Changing a nanobody against a phage metallopeptidase

Target, a metallopeptidase from an unclassified Caudoviricetes virus, possibly a single domain: MLELKTTIQVKIHNNTYNVHLVDEHSKYLIMDDGETHCGITNFVTKNIYIRNDLNDDSLKYTLYHEITHAYIESYGLLQVDWDDEIVADFVANYMIDIFKTIDEITSKLRKVVVNYETNKKKNNKHNF

Starting nanobody: EVQLVESGGGLVQAGGSLRLSCVASGISASDIDVAWYRQPPGNERDWVATIIDDDLFYADSVKGRFTVSRDNAKNTLYLQMNSLEPEDTATYYCWDQFREIWGQGTLVTVSS

Predicted starting complex, target first:
């Protein structure tokens, strides 16, 4: 896994979030409880921080988790009393949009990897 | 009390350059993960660039044209803006990303 340090911007409702891939020791991955997390969403600053050493399955899981937090907050759903009917309605209303947002992020990350590998080949040729 | 004060905005012709300054007080610039945001007239505030754990991150619209730096001796964070375009016209804000403290903003106007 290439440990990228990059930021992908996505729009969620009326909010633009920055999704930052950061080092696994980043202070931005530590919650008030002192524990390090795979990802953190800050609703006030509209910044999402995700550790950059995750395998593909863990990255996808973490993206769904953090992006869903951003959707819940952006649509004003933090204050509702969640039950199975609200979960069903949330999925019906937002699942496709959440998938498209995750797909946008992963597509942009693939482009960043391609550009990184291209520049690495150029730098290796230059260092003679 | 931690404070951030921006300066260096002004009117510049397209293709020109400006350097924005963000002077810190109450904290060392070496301890600030600065983020630069801009608010175009009549629009929402847009992310421009940030330092996270001493790594540099840039929005796609400014990559290769803008550079973030520090001068610890002057306790100042900089945004160097080159190859300016009319679309870069905005009020620019520095922001301490970890402590969530904003500066007051400085206006940049890029004329055609």
């Amino acid at each position: 896994m290439l440990e990228l340090k990059t930021t992908i911007q996505v729009k969620i409702h009326n909010n633009t979030y920055n999704v930052h891939l950061v080092d696994e020791h980043s202070k931005y991955l530590i919650m008030d409880d002192g524990e390090t997390h795979c990802g953190i969403t800050n609703f006030v600053t509209k910044n999402i921080y995700i550790r950059n050493d995750l395998n593909d399955d863990s990255l996808k899981y973490t993206l769904y988790h953090e992006i869903t937090h951003a959707y819940i907050e952006s649509y004003g759903l933090l204050q509702v009393d969640w039950d199975d009917e609200i979960v069903a309605d949330f999925v019906a209303n937002y699942m496709i949009d959440i998938f498209k947002t995750i797909d946008e992020i992963t597509s942009k990350l693939r482009k960043v990897v391609v550009n990184y590998e291209t520049n690495k080949k150029k730098n290796n040729k230059h260092n003679f | 009390e931690v404070q951030l004060v921006e300066s260096g905005g002004g009117l510049v012709q397209a293709g020109g350059s400006l350097r924005l300054s963000c002077v810190a007080s109450g904290i060392s610039a070496s301890d600030i993960d600065v983020a630069w945001y801009r608010q175009p007239p009549g629009n929402e505030r847009d992310w421009v660039a940030t330092i996270i754990d001493d790594d540099l991150f840039y929005a796609d619209s400014v990559k290769g044209r803008f550079t973030v730096s520090r001068d610890n001796a002057k306790n100042t964070l900089y945004l160097q803006m080159n190859s300016l375009e009319p679309e870069d016209t905005a009020t620019y804000y520095c922001w301490d990303q970890f402590r969530e403290i904003w500066g007051q903003g400085t206006l940049v106007t890029v004329s055609s």

The site spans target strands carrying T6, T7, Q9, N18, H20, V22, N42 and Y49, loop residues K5, S26 and T45, and helical K27 and Y28. The nanobody meets it with all three binding loops (CDRs) and framework residue W47. All structures and effects here come from computer prediction, and real binding may differ.

Numbering runs sequentially along each chain, without an antibody scheme. Each variant is built on and compared with the incumbent, the best design so far. Changes are always in the binder, and the residues they touch belong to the target.

1. In CDR2, D53 rests against target S26 and hydrogen-bonds to it. Is D53→E predicted to hurt binding? Result: Yes, predicted binding suffers, and the starting design stays. Glutamate makes the same contacts, so its extra carbon may add flexibility for no return in this setting.

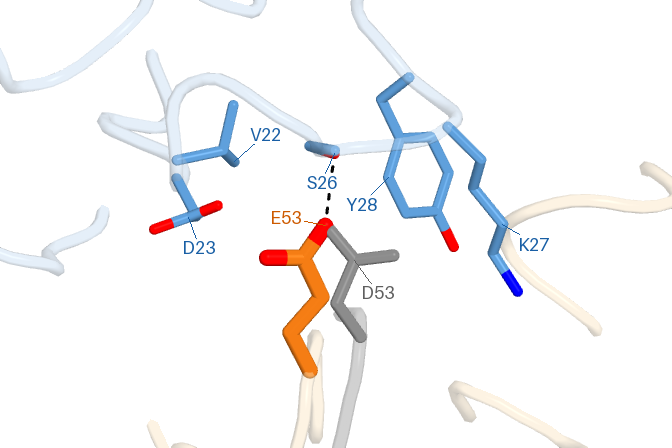
D53→E near target S26, K27 and Y28, with the old side chain gray, the new one orange and target residues blue. Only one of the repeated predictions is pictured each time, with dashes for its possible hydrogen bonds; the description keeps to bonds found in a majority of the models.

2. I52, also in CDR2, lies against target H20, V22 and Y28. Is I52→L expected to favour binding? Result: No, it is unfavourable and is dropped. The variant cannot be placed with confidence, so its contacts are unknown. Leucine has the same size but branches differently, which suggests that shape matters here.

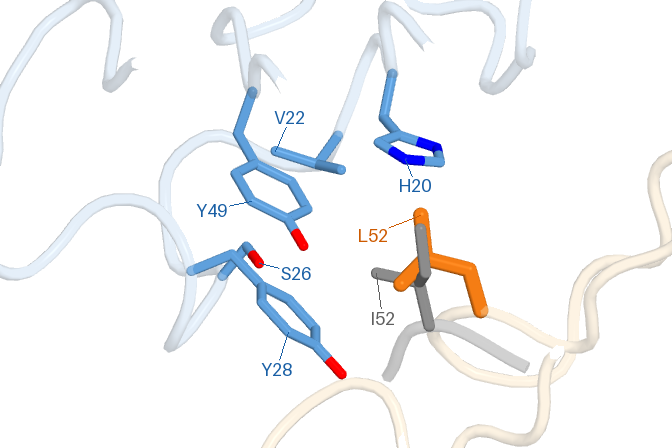
I52→L beside target H20, V22 and Y28.

3. I52 meets that same patch, while F57 in CDR2 covers target K5, T6 and T7. Would I52→T + F57→T raise or lower predicted binding? Result: Lower it, by a wide margin, and the pair is discarded. No reliable binding arrangement emerges. Both changes remove nonpolar surface, but their effects cannot be separated.

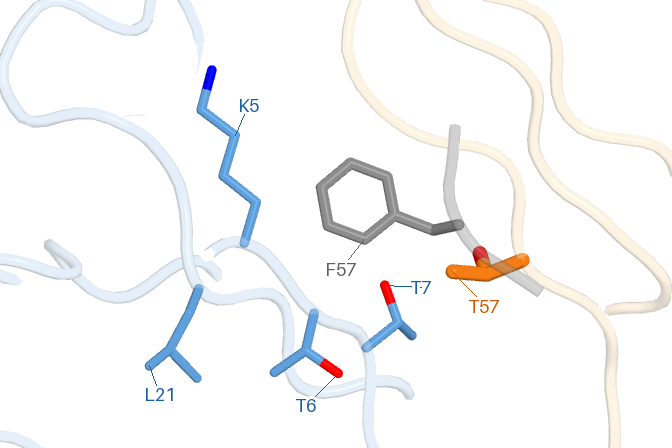
F57→T beside target K5, T6 and T7.

4. F57 lies along target K5 to T7, and Q97 in CDR3 touches Y28 and hydrogen-bonds to Y49. Does F57→R + Q97→E harm modelled binding? Result: No, it helps, and this variant becomes the incumbent. R57 hydrogen-bonds to target T7 and the backbone of T6 and L21. E97 keeps the glutamine's contacts and adds a bond to target N47. Binder I52 loses touch with target V22, and binder D55 loses a salt bridge to K5. The new hydrogen bonds plausibly outweigh these losses, though neither change can claim the gain alone.

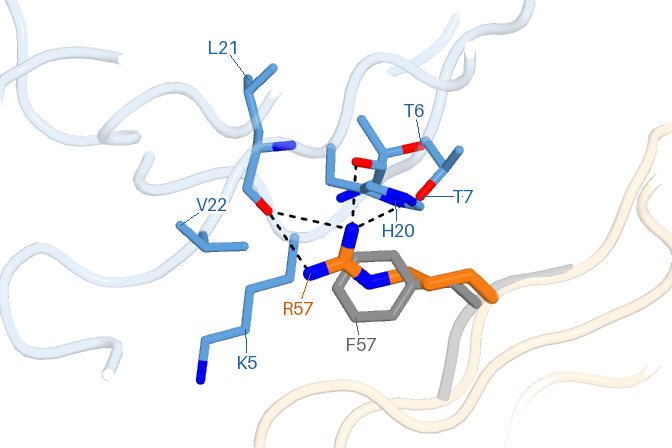
F57→R among target K5, T6, T7 and L21.

5. R57 now touches target K5 and T6 and bonds to T6, T7 and L21. Is R57→T a favourable change in the prediction? Result: No, it is strongly unfavourable, so arginine stays. The placement becomes uncertain. Threonine is probably too short to reach both target strands.

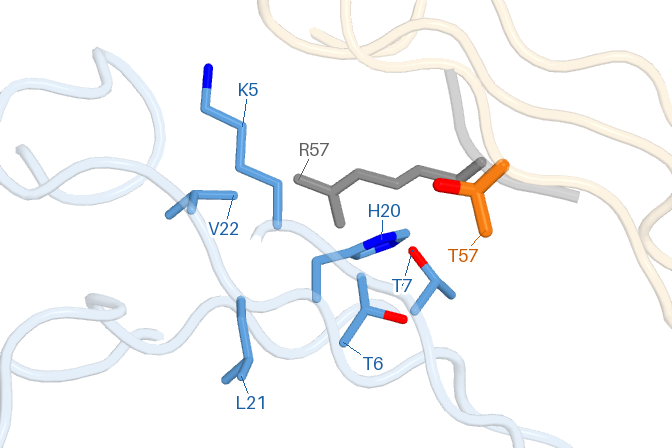
R57→T near target T6, T7 and L21.

6. In this incumbent, D53 bonds to target S26 and touches both S26 and Y28. Would D53→E be expected to raise or lower binding now? Result: Raise it, and E53 is carried forward. It retains those contacts and also hydrogen-bonds to the backbone of target K27. The same change lost in variant 1, so the extra reach seems useful only in the setting created by R57 and E97.

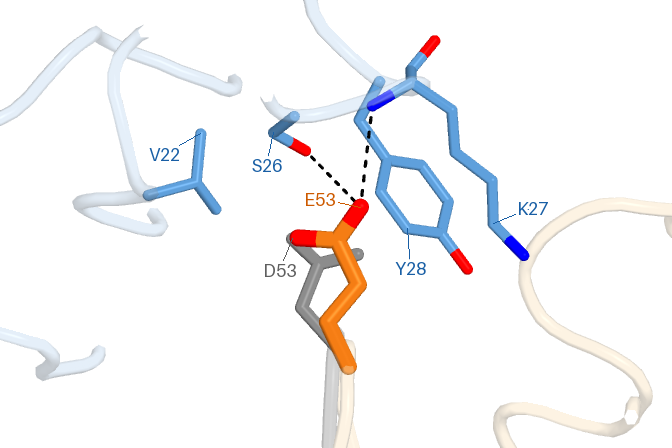
D53→E beside target S26, K27 and Y28.

7. E97 sits against target Y28 and hydrogen-bonds to N47 and Y49. Is E97→R predicted to damage binding? Result: Yes, severely, and E97 remains. No trustworthy arrangement is found. A longer, positive hydrogen-bond donor probably cannot stand in for a carboxylate that accepts bonds from these two side chains.

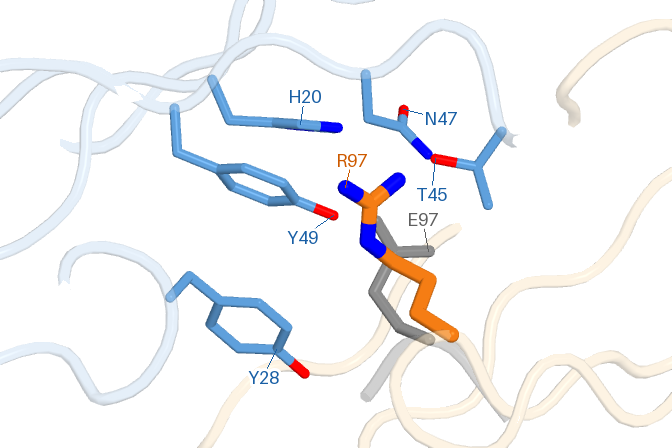
E97→R near target Y28, N47 and Y49, with the variant overlaid on the earlier design's pose.

8. D33 in CDR1 forms a salt bridge with target K27, and both touches and hydrogen-bonds to Y28. Is D33→L expected to be favourable? Result: It is about neutral, and the incumbent stands. Leucine lies against K27 and Y28 without the polar bonds. Binder Y37 gains contacts with target T45 and N47, while binder E53 and E97 lose their bonds to K27 and N47. These gains and losses may cancel.

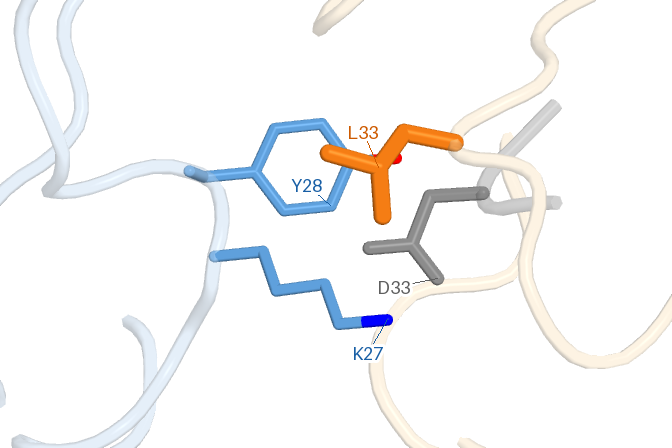
D33→L at target K27 and Y28, with the old binder overlaid on the new pose.

9. R57 links target T6, T7 and L21, while nearby A59 only grazes Q9. Would R57→L + A59→I raise or lower computed binding? Result: Lower it sharply, so neither is kept. The binder's position is unresolved. Leucine cannot make arginine's hydrogen bonds, a likely cost, but the bulkier residue at 59 could also contribute.

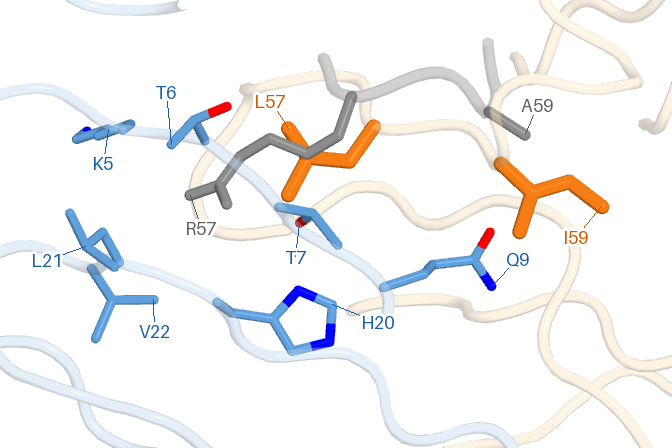
R57→L + A59→I near target T6, T7, Q9 and L21.

10. I52 currently touches target H20 and Y28. Does I52→Y hurt predicted binding? Result: Yes, greatly, and isoleucine stays. Tyrosine adds hydrogen bonds to target H20 and Y49, but binder E53 loses its hold on S26 and the K27 backbone. The large ring may push the neighbouring part of CDR2 away, so new bonds at one position need not improve the whole interface.

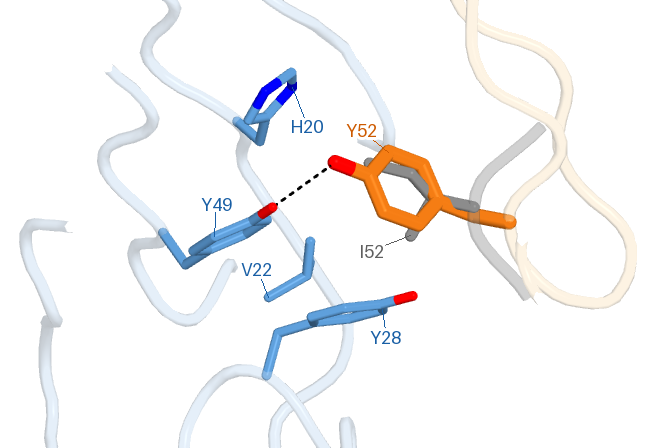
I52→Y among target H20, V22, Y28 and Y49.

11. W95 in CDR3 rests on target T45. Does the prediction favour W95→F? Result: Yes, and the incumbent now carries F95. Phenylalanine touches the same threonine. The smaller ring may fit more easily, but the contacts do not explain the gain.

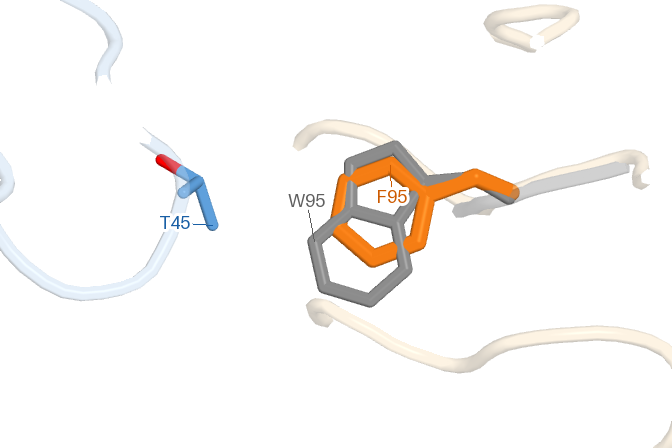
W95→F beside target T45.

12. E53 engages target S26, K27 and Y28, and R57 engages K5 to T7 and L21. Would E53→F + R57→Q be expected to strengthen or weaken binding? Result: Weaken it greatly, and both are rejected. F53 retains only a contact with target S26. Q57 bonds to the backbone of L4, T6 and T7 but misses L21. Losing the bonds at 53, the link between strands at 57, or both could be responsible.

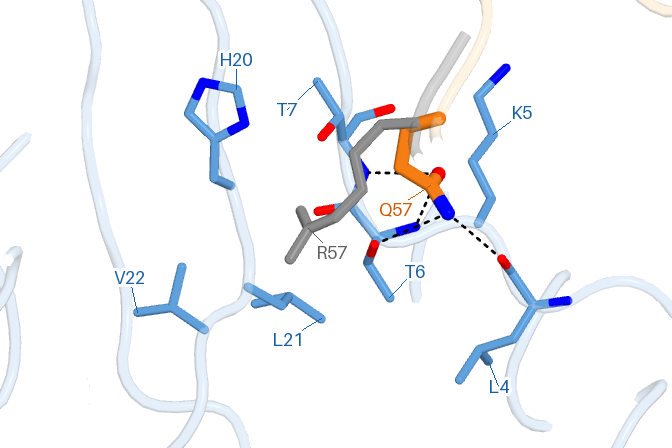
R57→Q near target L4, T6, T7 and L21.

13. E53 bonds to target S26 and K27, while E100 in CDR3 bonds to N42 and touches T45. Is E53→V + E100→Q predicted to cost binding? Result: Yes, heavily, so both glutamates remain. The complex is too uncertain for contacts to be read. Valine has no side-chain hydrogen bonding and the pair removes two negative charges, but the blame cannot be divided.

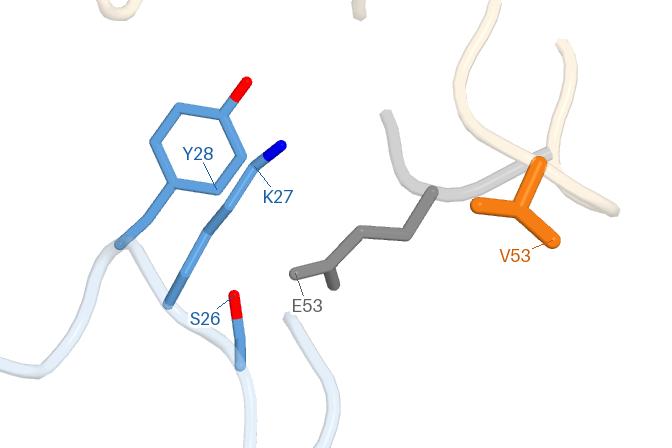
E53→V near target S26, K27 and Y28, with the variant overlaid on the earlier design's pose.

14. F98 in CDR3 lies against target K27 and Y28, and its backbone hydrogen-bonds to Y28. Is F98→E favourable for modelled binding? Result: No, it is unfavourable, and F98 stays. Glutamate touches both residues and forms a salt bridge with K27, but the backbone bond disappears. An aromatic face probably suits this spot better than another charge, especially with binder D33 already paired to K27.

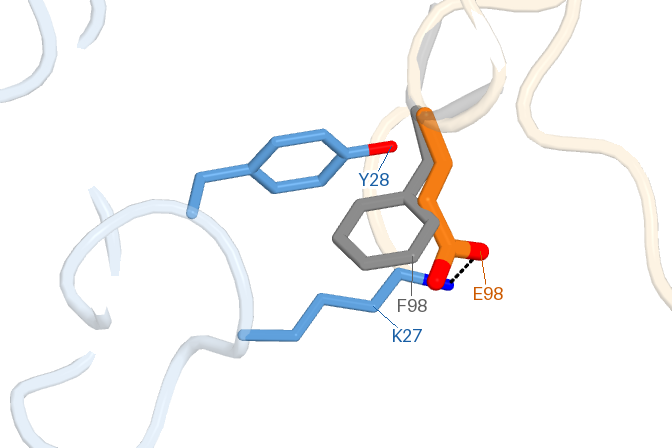
F98→E against target K27 and Y28.

15. R57 touches target K5 to T7 and bonds to T6, T7 and L21. Would R57→H raise or lower predicted binding? Result: Lower it a great deal, leaving the incumbent in place. Histidine touches T6 and T7 without hydrogen bonds, and binder E97 loses its bond to target Y49. Binder D55 regains its salt bridge to K5, which apparently cannot make up for the missing bonds.

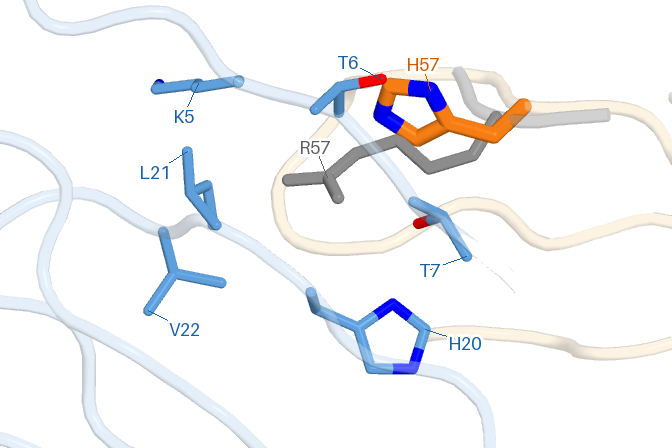
R57→H near target K5, T6, T7 and L21.

16. D55 in CDR2 sits against target K5. Is D55→T expected to impair binding? Result: Yes, it does worse and is dropped. Threonine merely brushes target L2. Binder R57 gains a bond to T6 but also loses contact with K5. A negative charge near that lysine may help even without a direct salt bridge.

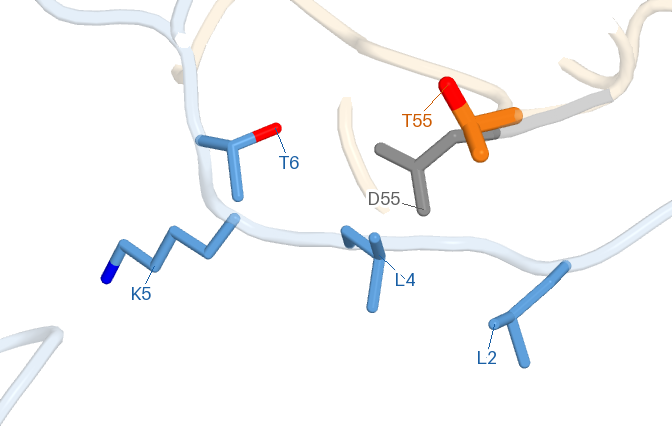
D55→T near target L2 and K5.

17. F98 covers target K27 and Y28, with a backbone bond to the latter. Is F98→Y a favourable change in the prediction? Result: It is neither favourable nor harmful, so F98 is retained. Tyrosine covers the same residues, although the backbone bond is absent and the hydroxyl finds no target partner. The shared ring seems to be what counts.

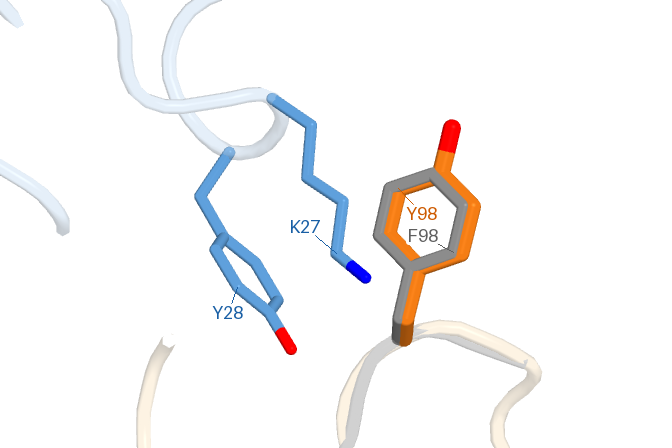
F98→Y against target K27 and Y28.

18. R57 spans the target from K5, T6 and T7 across to L21. Would R57→S be expected to raise or lower binding? Result: Lower it steeply, and arginine stays. Serine scarcely reaches K5 and T7, and the binder shifts on the target. As with threonine and histidine, the side chain probably lacks the reach to tie the strands together.

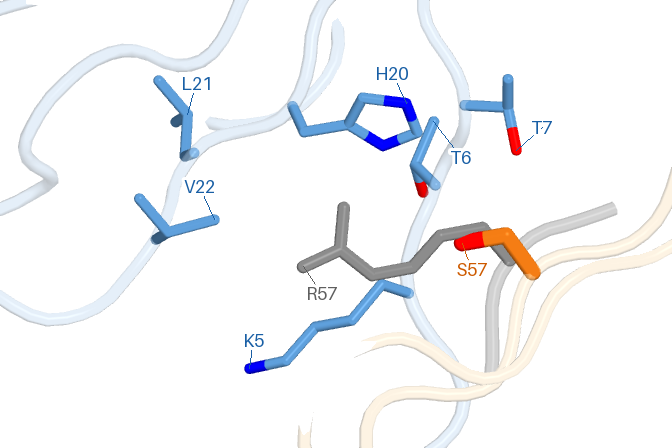
R57→S near target K5, T6, T7 and L21.

The best design is variant 11, carrying D53→E + F57→R + W95→F + Q97→E. It is predicted to bind far better than the start, with a confidently modelled interface.

Final sequence: EVQLVESGGGLVQAGGSLRLSCVASGISASDIDVAWYRQPPGNERDWVATIIEDDLRYADSVKGRFTVSRDNAKNTLYLQMNSLEPEDTATYYCFDEFREIWGQGTLVTVSS

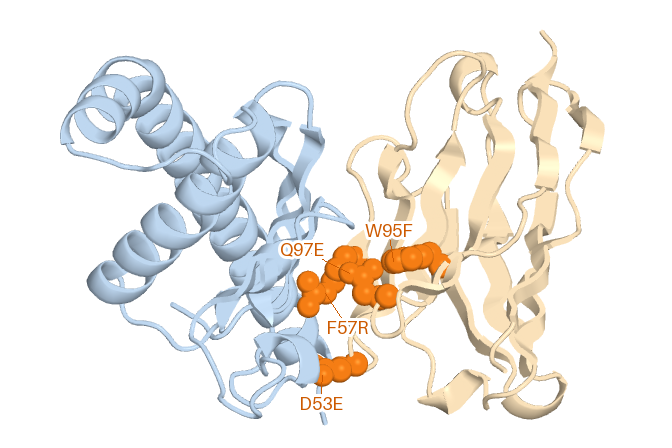
The final complex, with the target pale blue, the binder pale orange and side chains that differ from the start shown as orange spheres.

For this target, the predictions favour a long hydrogen-bond donor, arginine, at binder position 57 to reach target T7 and the backbone of T6 and L21. They favour glutamate at 97 for target N47 and Y49 and, with those two in place, glutamate at 53 for S26 and the K27 backbone. Aspartate is preferred to threonine at 55, near target K5.

The favoured packing comes from isoleucine at 52 against target H20, V22 and Y28, phenylalanine at 95 on T45, and phenylalanine or tyrosine at 98 over K27 and Y28. Position 33 accepts aspartate or leucine. Binder W47 and E100 also contact the target, but neither is tested alone.

The predictions argue against shorter side chains in place of R57, leucine or tyrosine at 52, arginine at 97, and giving up the ring at 98 for a salt bridge.